The starting design is a small helical binder that lays its first and third helices against its target, a winged helix-turn-helix transcriptional regulator from Rhodospirillales.

Target sequence: MVSRALAEQYQARFGLSIPEWRVMANLGRAAPMSANEVAERTSMDKVKVSRAISRMQSAGLLKRETDPRDHRVSSLKLSARGKRIYDKIAPMALAWEQEFLSVLSEREIAAFDKILAKLDKRIRE

Starting binder: PPPPSPSERPRRRRLFKFFFALADRLEAVITGDEDADAADANASAEDARINANAAAVLEKLKKLPPEQKKRILKILYNFGHLFQAAEIRDARQ

Predicted complex (target, then binder):
């Protein structure tokens, strides 16, 4: 087992909870987006998304912008500070992935991929 | 490692969404948060299937001893992060 979970690493360095990182990762990948789009992409319930967004706003990590085509719509994006933190965690997550998988042989990774394909088929049905 | 192929990207997204959704539900059971059982009535069809599958698996996990639930919770969040890593890799190319 990996000696340290990824969430423990980004919590220790940046104080982010798992819900906050899940929001940040989506905004870092594909901003701007509405809170509803974040909820859909993360499969988080809307109350959990709202709490994470509120904490991130209070910490100066994201901004709201009004959609110029429809003033009733607001979109979320990372602030400059939020983007810098995302850019630090993203390579941490990729390094963690390599270390986490390093306990598996190539044969075991191939078998795992086949198992995941079966599970994915069930999710889609 | 090379980026996942285009056919693998939707699969990995569905998987991290599933593992995170299941982990969220199991955490709510462990902490006693009743509101975490509510389904989002406005979810897309894909999200509804992911959430329904997570709810079905949760029913089996509820029967486990508390220490086992906590160990499984950690594993589920790690799998969520594992499959999310591919999406982070794609975004950085």
């Amino acid at each position: 087992m990996v000696s340290r979970a990824l969430a423990e690493q980004y919590q220790a360095r940046f104080g982010l909870s798992i819900p906050e990182w899940r929001v940040m990762a989506n905004l870092g990948r594909a901003a701007p987006m509405s809170a509803n789009e974040v909820a859909e992409r993360t499969s988080m319930d809307k109350v959990k998304v709202s709490r994470a967004i509120s904490r991130m706003q209070s910490a100066g990590l994201l901004k709201r912008e009004t959609d110029p085509r429809d003033h009733r719509v607001s979109s979320l994006k990372l602030s400059a500070r939020g983007k810098r933190i995302y850019d630090k965690i993203a390579p941490m997550a990729l390094a963690w992935e390599q270390e986490f998988l390093s306990v598996l042989s190539e044969r075991e990774i191939a078998a795992f991929d086949k198992i995941l394909a079966k599970l994915d088929k069930r999710i889609r049905e | 490692p090379p980026p996942p192929s285009p056919s693998e990207r939707p699969r990995r997204r569905r998987l991290f969404k599933f593992f995170f959704a299941l982990a969220d539900r199991l955490e709510a059971v462990i902490t006693g948060d009743e509101d975490a059982d509510a389904a989002d009535a406005n979810a897309s069809a894909e999200d509804a299937r992911i959430n329904a599958n997570a709810a079905a698996v949760l029913e089996k996990l509820k029967k486990l001893p508390p220490e086992q639930k906590k160990r499984i919770l950690k594993i589920l969040y790690n799998f969520g992060h594992l499959f999310q890593a591919a999406e982070i890799r794609d975004a950085r190319q």

The binder's first helix brings Arg14 to the target's Asp120, and Asp24 to its Arg22 and Lys48. The third helix sets His81, Leu82 and Ile88 against a largely hydrophobic surface that includes the target's Trp21, Leu94, Trp96 and Phe100. All structures and binding outcomes here are computed, not measured.

The first candidate puts asparagine in place of Gln84 and phenylalanine in place of Arg89, and the predicted interaction is undermined. The shorter amide loses a hydrogen bond to the target's Trp21. Phenylalanine still rests on the target's Leu94 but cannot keep arginine's salt bridge to Glu97. Either loss could be responsible.

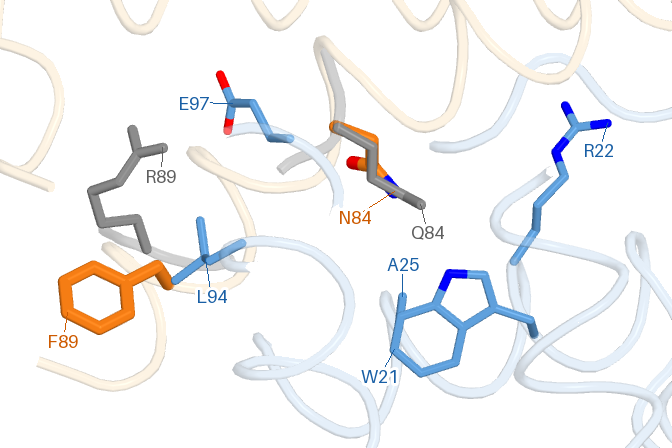
Asn84 and Phe89 near the target's Trp21, Leu94 and Glu97, with old side chains gray, new ones orange and target residues blue. These views use one predicted model apiece and draw its polar contacts as dashes; a bond that most other predictions lack is treated as absent in the text.

Within the binder, histidine in place of Ala85 sharply decreases predicted affinity. Alanine sits against the target's Glu97, whereas the histidine variant cannot be placed on the target with any confidence. The ring may be too bulky for this spot.

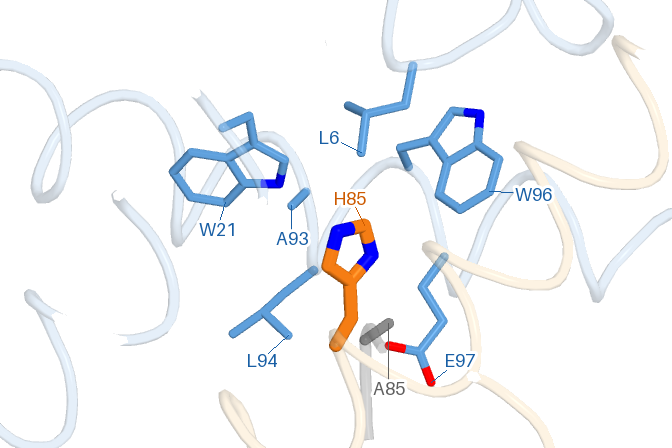
Histidine in place of Ala85, with the target's Leu94, Trp96 and Glu97.

Tyrosine in place of Phe79 yields a binder predicted to match the starting design. The ring's contact with the target's Phe112 slips away, apparently at little cost.

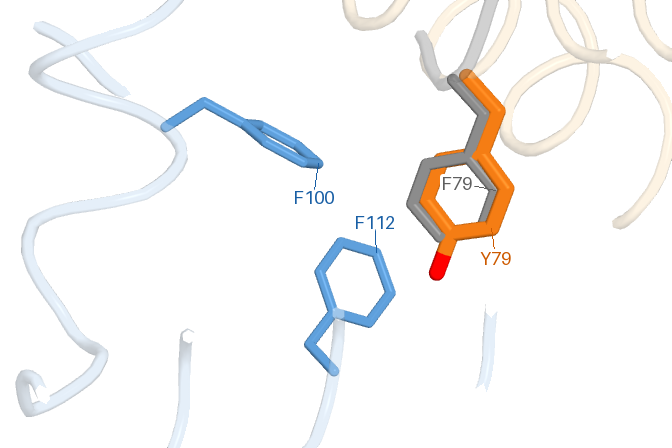
Tyrosine in place of Phe79, with the target's Phe100 and Phe112.

Introducing glutamate in place of Arg13 and asparagine in place of Asp47 increases predicted affinity. Arg13 lay near the target's Arg29 and Arg41, and Asp47 near its Glu40, so both probably met repulsion. Glu13 makes no lasting contact, while neutral Asn47 hydrogen bonds to Glu40's side chain and backbone and leans on the target's Ser43. Both substitutions carry forward in the best design so far.

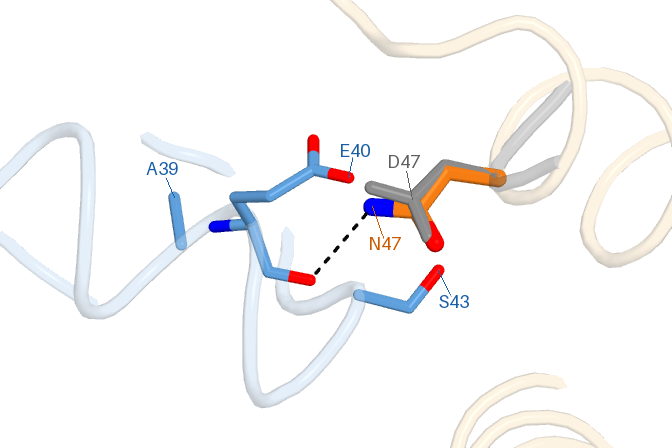
Asparagine in place of Asp47, with the target's Ala39, Glu40 and Ser43.

With aspartate in place of Arg11 and methionine in place of Phe18, predicted affinity holds. The salt bridge to the target's Asp113 goes, but methionine keeps the contact with its Ile123, and the binder's Pro10 settles against the target's Leu116 and Ala117, perhaps compensating. Like any candidate that only ties, this one is set aside.

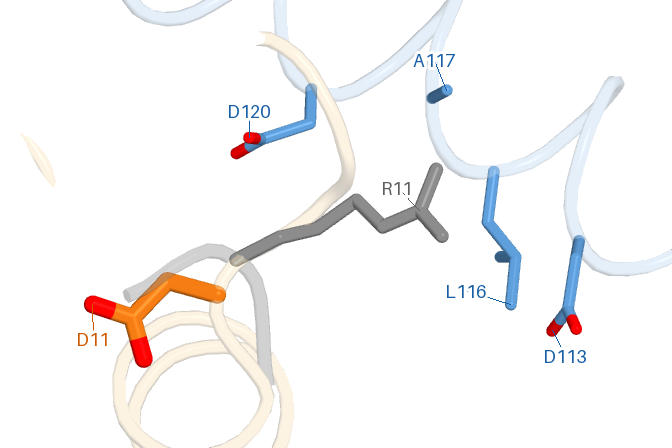
Aspartate in place of Arg11, with the target's Asp113, Ala117 and Asp120.

The variant with tryptophan in place of Phe20 seems, in the prediction, to bind about as strongly as the best design so far. The larger ring stays against the target's Arg22 and also reaches its Ile18, so there appears to be room here but little to gain.

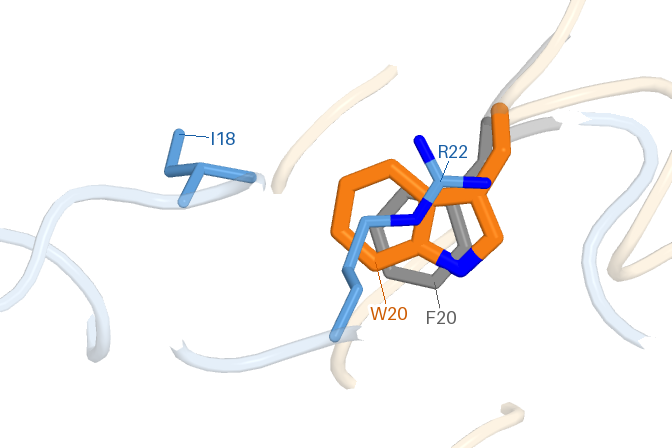
Tryptophan in place of Phe20, with the target's Ile18 and Arg22.

With leucine in place of Phe18 and serine in place of Ala85, the modelled interaction is weakened. Both keep their target partners, Ile123 and Glu97 respectively, so the contacts do not explain the decline.

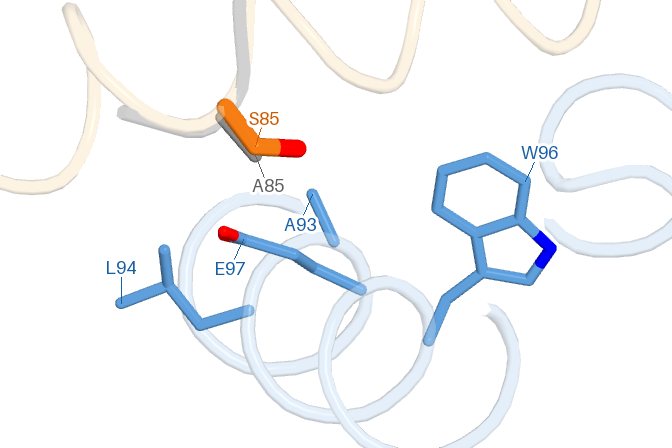
Serine in place of Ala85, with the target's Ala93, Leu94 and Glu97.

Aspartate in place of Asn78 increases the binder's predicted affinity and is carried forward. Old and new side chains have nearly the same shape, and both lie against the target's Trp96 and Phe100. The main difference is a negative charge, but the contacts do not reveal why it would help.

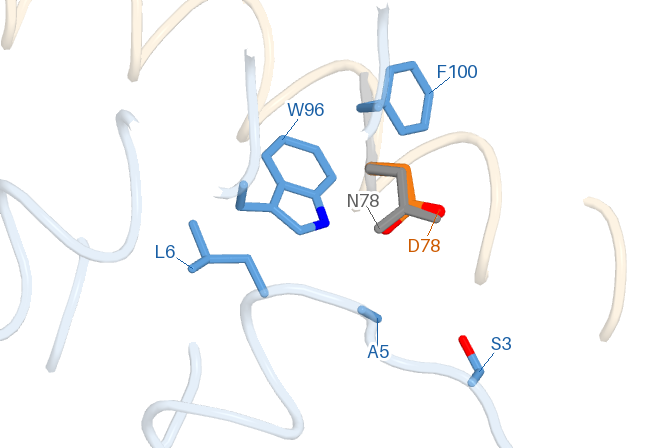
Aspartate in place of Asn78, with the target's Ala5, Trp96 and Phe100.

Glutamate in place of Asp33 yields a binder computed to be equivalent to the best design so far. This loop position only grazes the target's Arg51, and the longer acid finds no lasting partner.

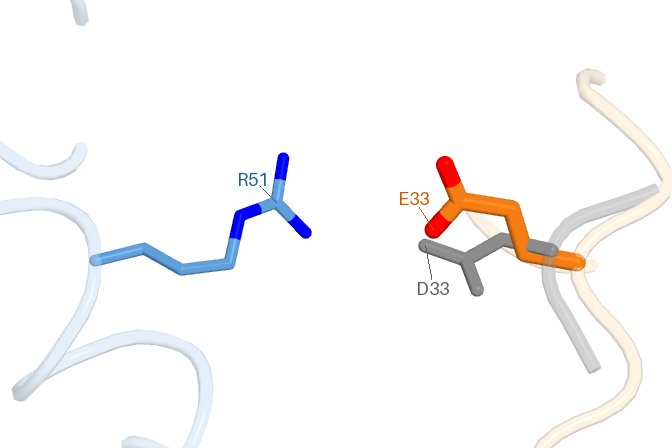
Glutamate in place of Asp33, with the target's Arg51.

Introducing leucine in place of Phe20 and glycine in place of Asp24 greatly decreases predicted affinity. Leucine still meets the target's Arg22, but glycine gives up the salt bridges to Arg22 and Lys48, and is also a poor helix former. That makes position 24 the likelier cause, though the pair is not separated.

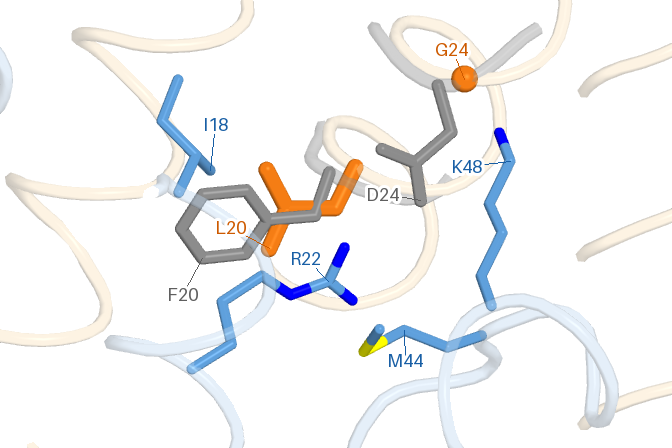
Leu20 and Gly24 in the binder, with the target's Arg22 and Lys48.

As a result of arginine in place of Asp24 and leucine in place of Ile50, predicted affinity falls steeply. Arginine hydrogen bonds to the backbone of the target's Ser43, but it replaces the salt bridges with a positive charge beside the target's Arg22. Position 50 makes only glancing contact either way, which points toward the charge reversal.

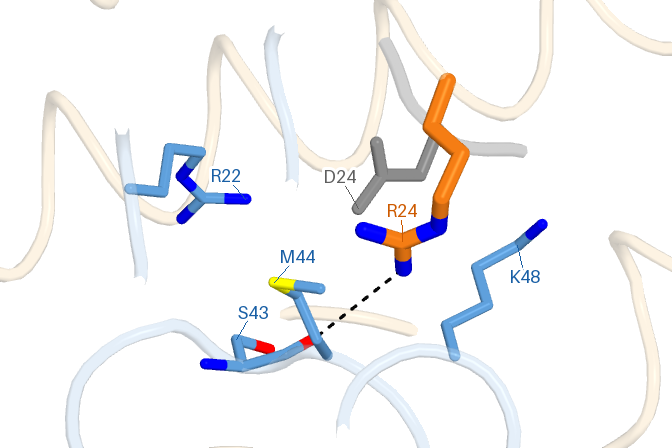
Arginine in place of Asp24, with the target's Arg22, Ser43 and Lys48.

The variant with asparagine in place of Ala85 is expected to bind about as strongly as the best design so far. The amide hydrogen bonds to the target's Glu97 and the backbone of Ala93. A modest polar side chain seems to fit where histidine does not, although its new bonds bring no net gain.

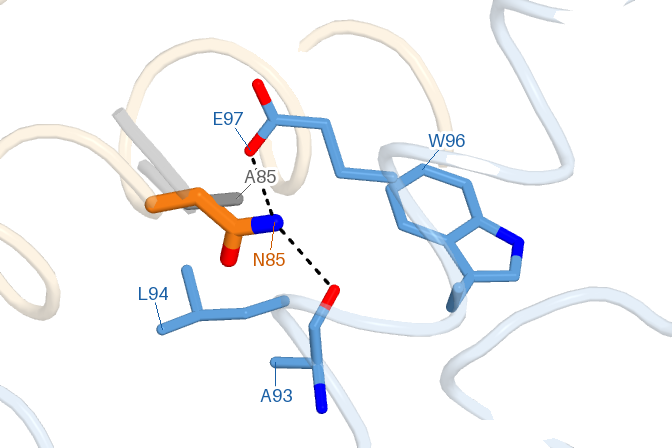
Asparagine in place of Ala85, with the target's Ala93, Leu94 and Glu97.

With histidine in place of Asn53 and leucine in place of Glu87, the predicted interaction is reinforced, and both are kept. Asn53 hydrogen bonded to the backbone of the target's Ile123; histidine bonds to that of Arg122 and rests against both residues. Leucine trades a salt bridge with the target's Arg29 for nonpolar contact with it. Closer packing may explain the gain, but neither substitution can claim it alone.

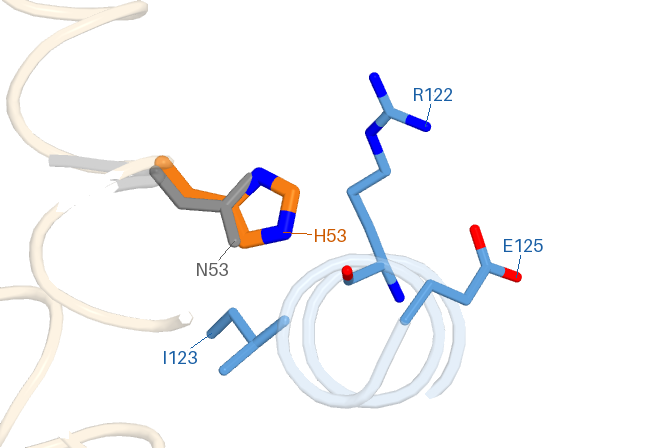
Histidine in place of Asn53, with the target's Arg122, Ile123 and Glu125.

Within the binder, glutamate in place of Ser7 and serine in place of Ala21 do not alter predicted affinity. Position 7 stays clear of the target, and position 21 loses only a faint touch on the target's Ser43.

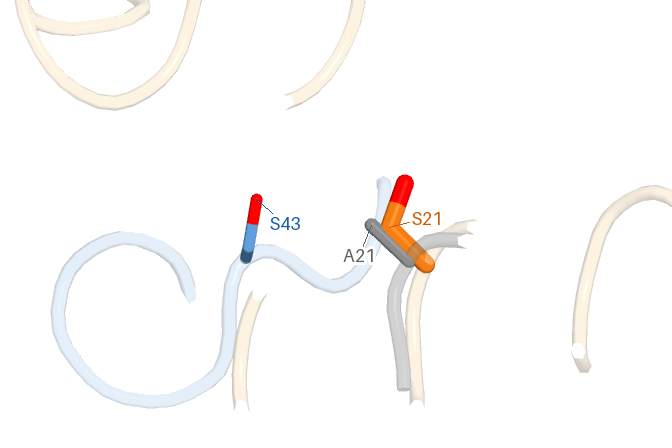
Serine in place of Ala21, with the target's Ser43.

Aspartate in place of Lys17, together with histidine in place of Phe20, yields a much looser binder in the prediction. Lysine formed a salt bridge and a hydrogen bond with the target's Glu40 and lay along its Arg41 and Ser43. Aspartate abandons these and pairs with the target's Arg22, to which His20 also hydrogen bonds. The new links apparently cannot make up for what is lost.

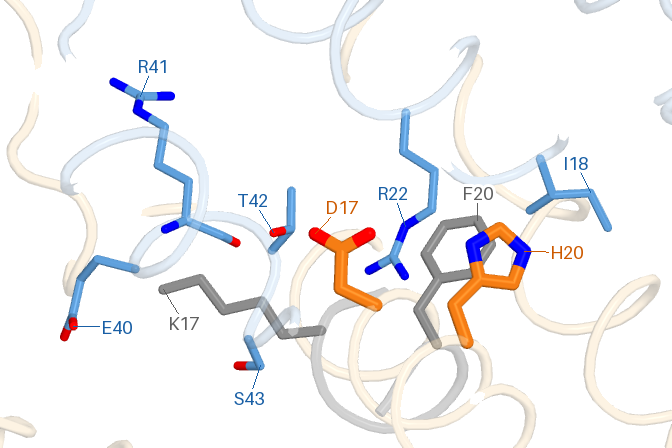
Asp17 and His20 in the binder, with the target's Arg22, Glu40, Thr42 and Ser43.

Introducing glycine in place of Ser44 and leucine in place of Phe79 leaves predicted affinity unchanged. Glycine keeps a hydrogen bond to the target's Glu40 through its own backbone. Leucine withdraws from the target's Phe100 and only brushes Phe112, again suggesting that little depends on position 79.

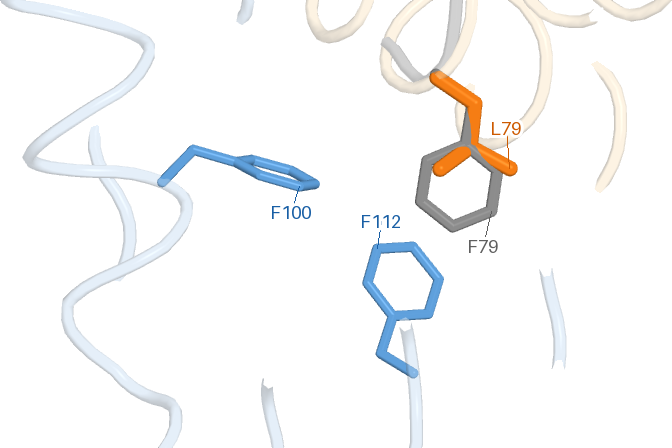
Leucine in place of Phe79, with the target's Phe100 and Phe112.

As a result of glycine in place of Phe16 and asparagine in place of Asp37, predicted affinity increases, and the pair is carried forward. Phe16 only skimmed the target's Arg41 and Thr42, so little contact is sacrificed. Asn37 makes a backbone hydrogen bond to the target's Asp45. Removing one acid from beside another may help, though the glycine could also contribute.

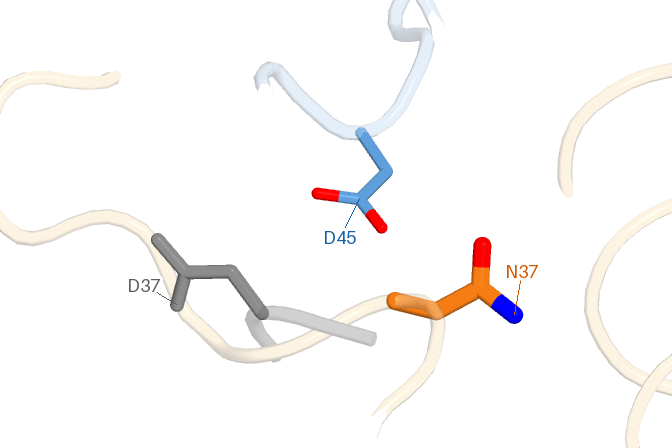
Asparagine in place of Asp37, with the target's Asp45.

The variant with leucine in place of Asp24 and tyrosine in place of Asp78 is predicted to bind less strongly than the best design so far. Tyrosine keeps its hold on the target's Trp96 and Phe100 and adds hydrogen bonds to the backbone of Val2 and Ala5. Leucine, however, forfeits the salt bridges to the target's Arg22 and Lys48. Either lost aspartate could matter.

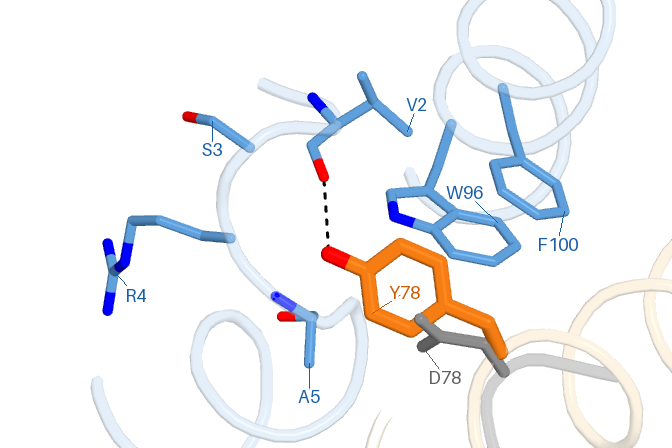
Tyrosine in place of Asp78, with the target's Val2, Ala5, Trp96 and Phe100.

With isoleucine in place of Phe83, the modelled interaction is undisturbed. The smaller side chain scarcely reaches the target's Leu116, but the binder's Phe19 now touches it, possibly making up the difference.

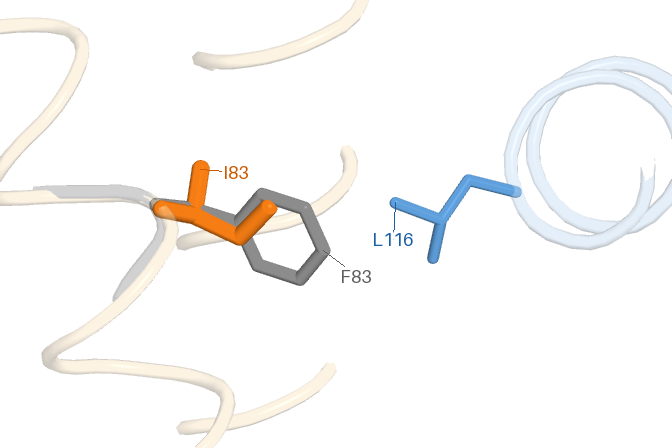
Isoleucine in place of Phe83, with the target's Leu116.

The best design overall carries Glu13, Gly16, Asn37, Asn47, His53, Asp78 and Leu87. Its modelled interface is confident, and it is predicted to bind far better than the starting design.

Final binder: PPPPSPSERPRRERLGKFFFALADRLEAVITGDEDANAADANASAENARINAHAAAVLEKLKKLPPEQKKRILKILYDFGHLFQAALIRDARQ

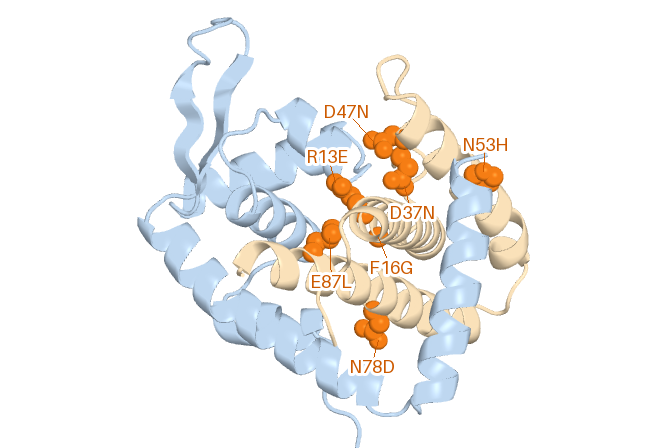
The final complex, with the target pale blue, the binder pale orange and side chains that differ from the start as orange spheres.

The predictions favor a binder that covers this target's hydrophobic surface and matches the charges around it. On the third helix, His81, Leu82 and Ile88 supply much of the packing, with Gln84 bonding to the target's Trp21 and Arg89 to its Glu97. Aspartate is preferred to asparagine at position 78, and position 85 takes alanine or asparagine but not histidine. Positions 79 and 83 tolerate smaller hydrophobic side chains.

On the first helix, the predictions favor an acid at position 24, facing the target's Arg22 and Lys48, and a lysine at 17, facing its Glu40. Every candidate that replaces either fares worse, though always alongside another substitution. The improved pairs also point to neutral amides at 37 and 47, histidine at 53 against the target's Arg122 and Ile123, and leucine at 87 against its Arg29. The things to avoid are acids beside the target's Glu40 and Asp45, positive charges beside its Arg22, Arg29 and Arg41, and the assumption that extra contacts must mean tighter predicted binding.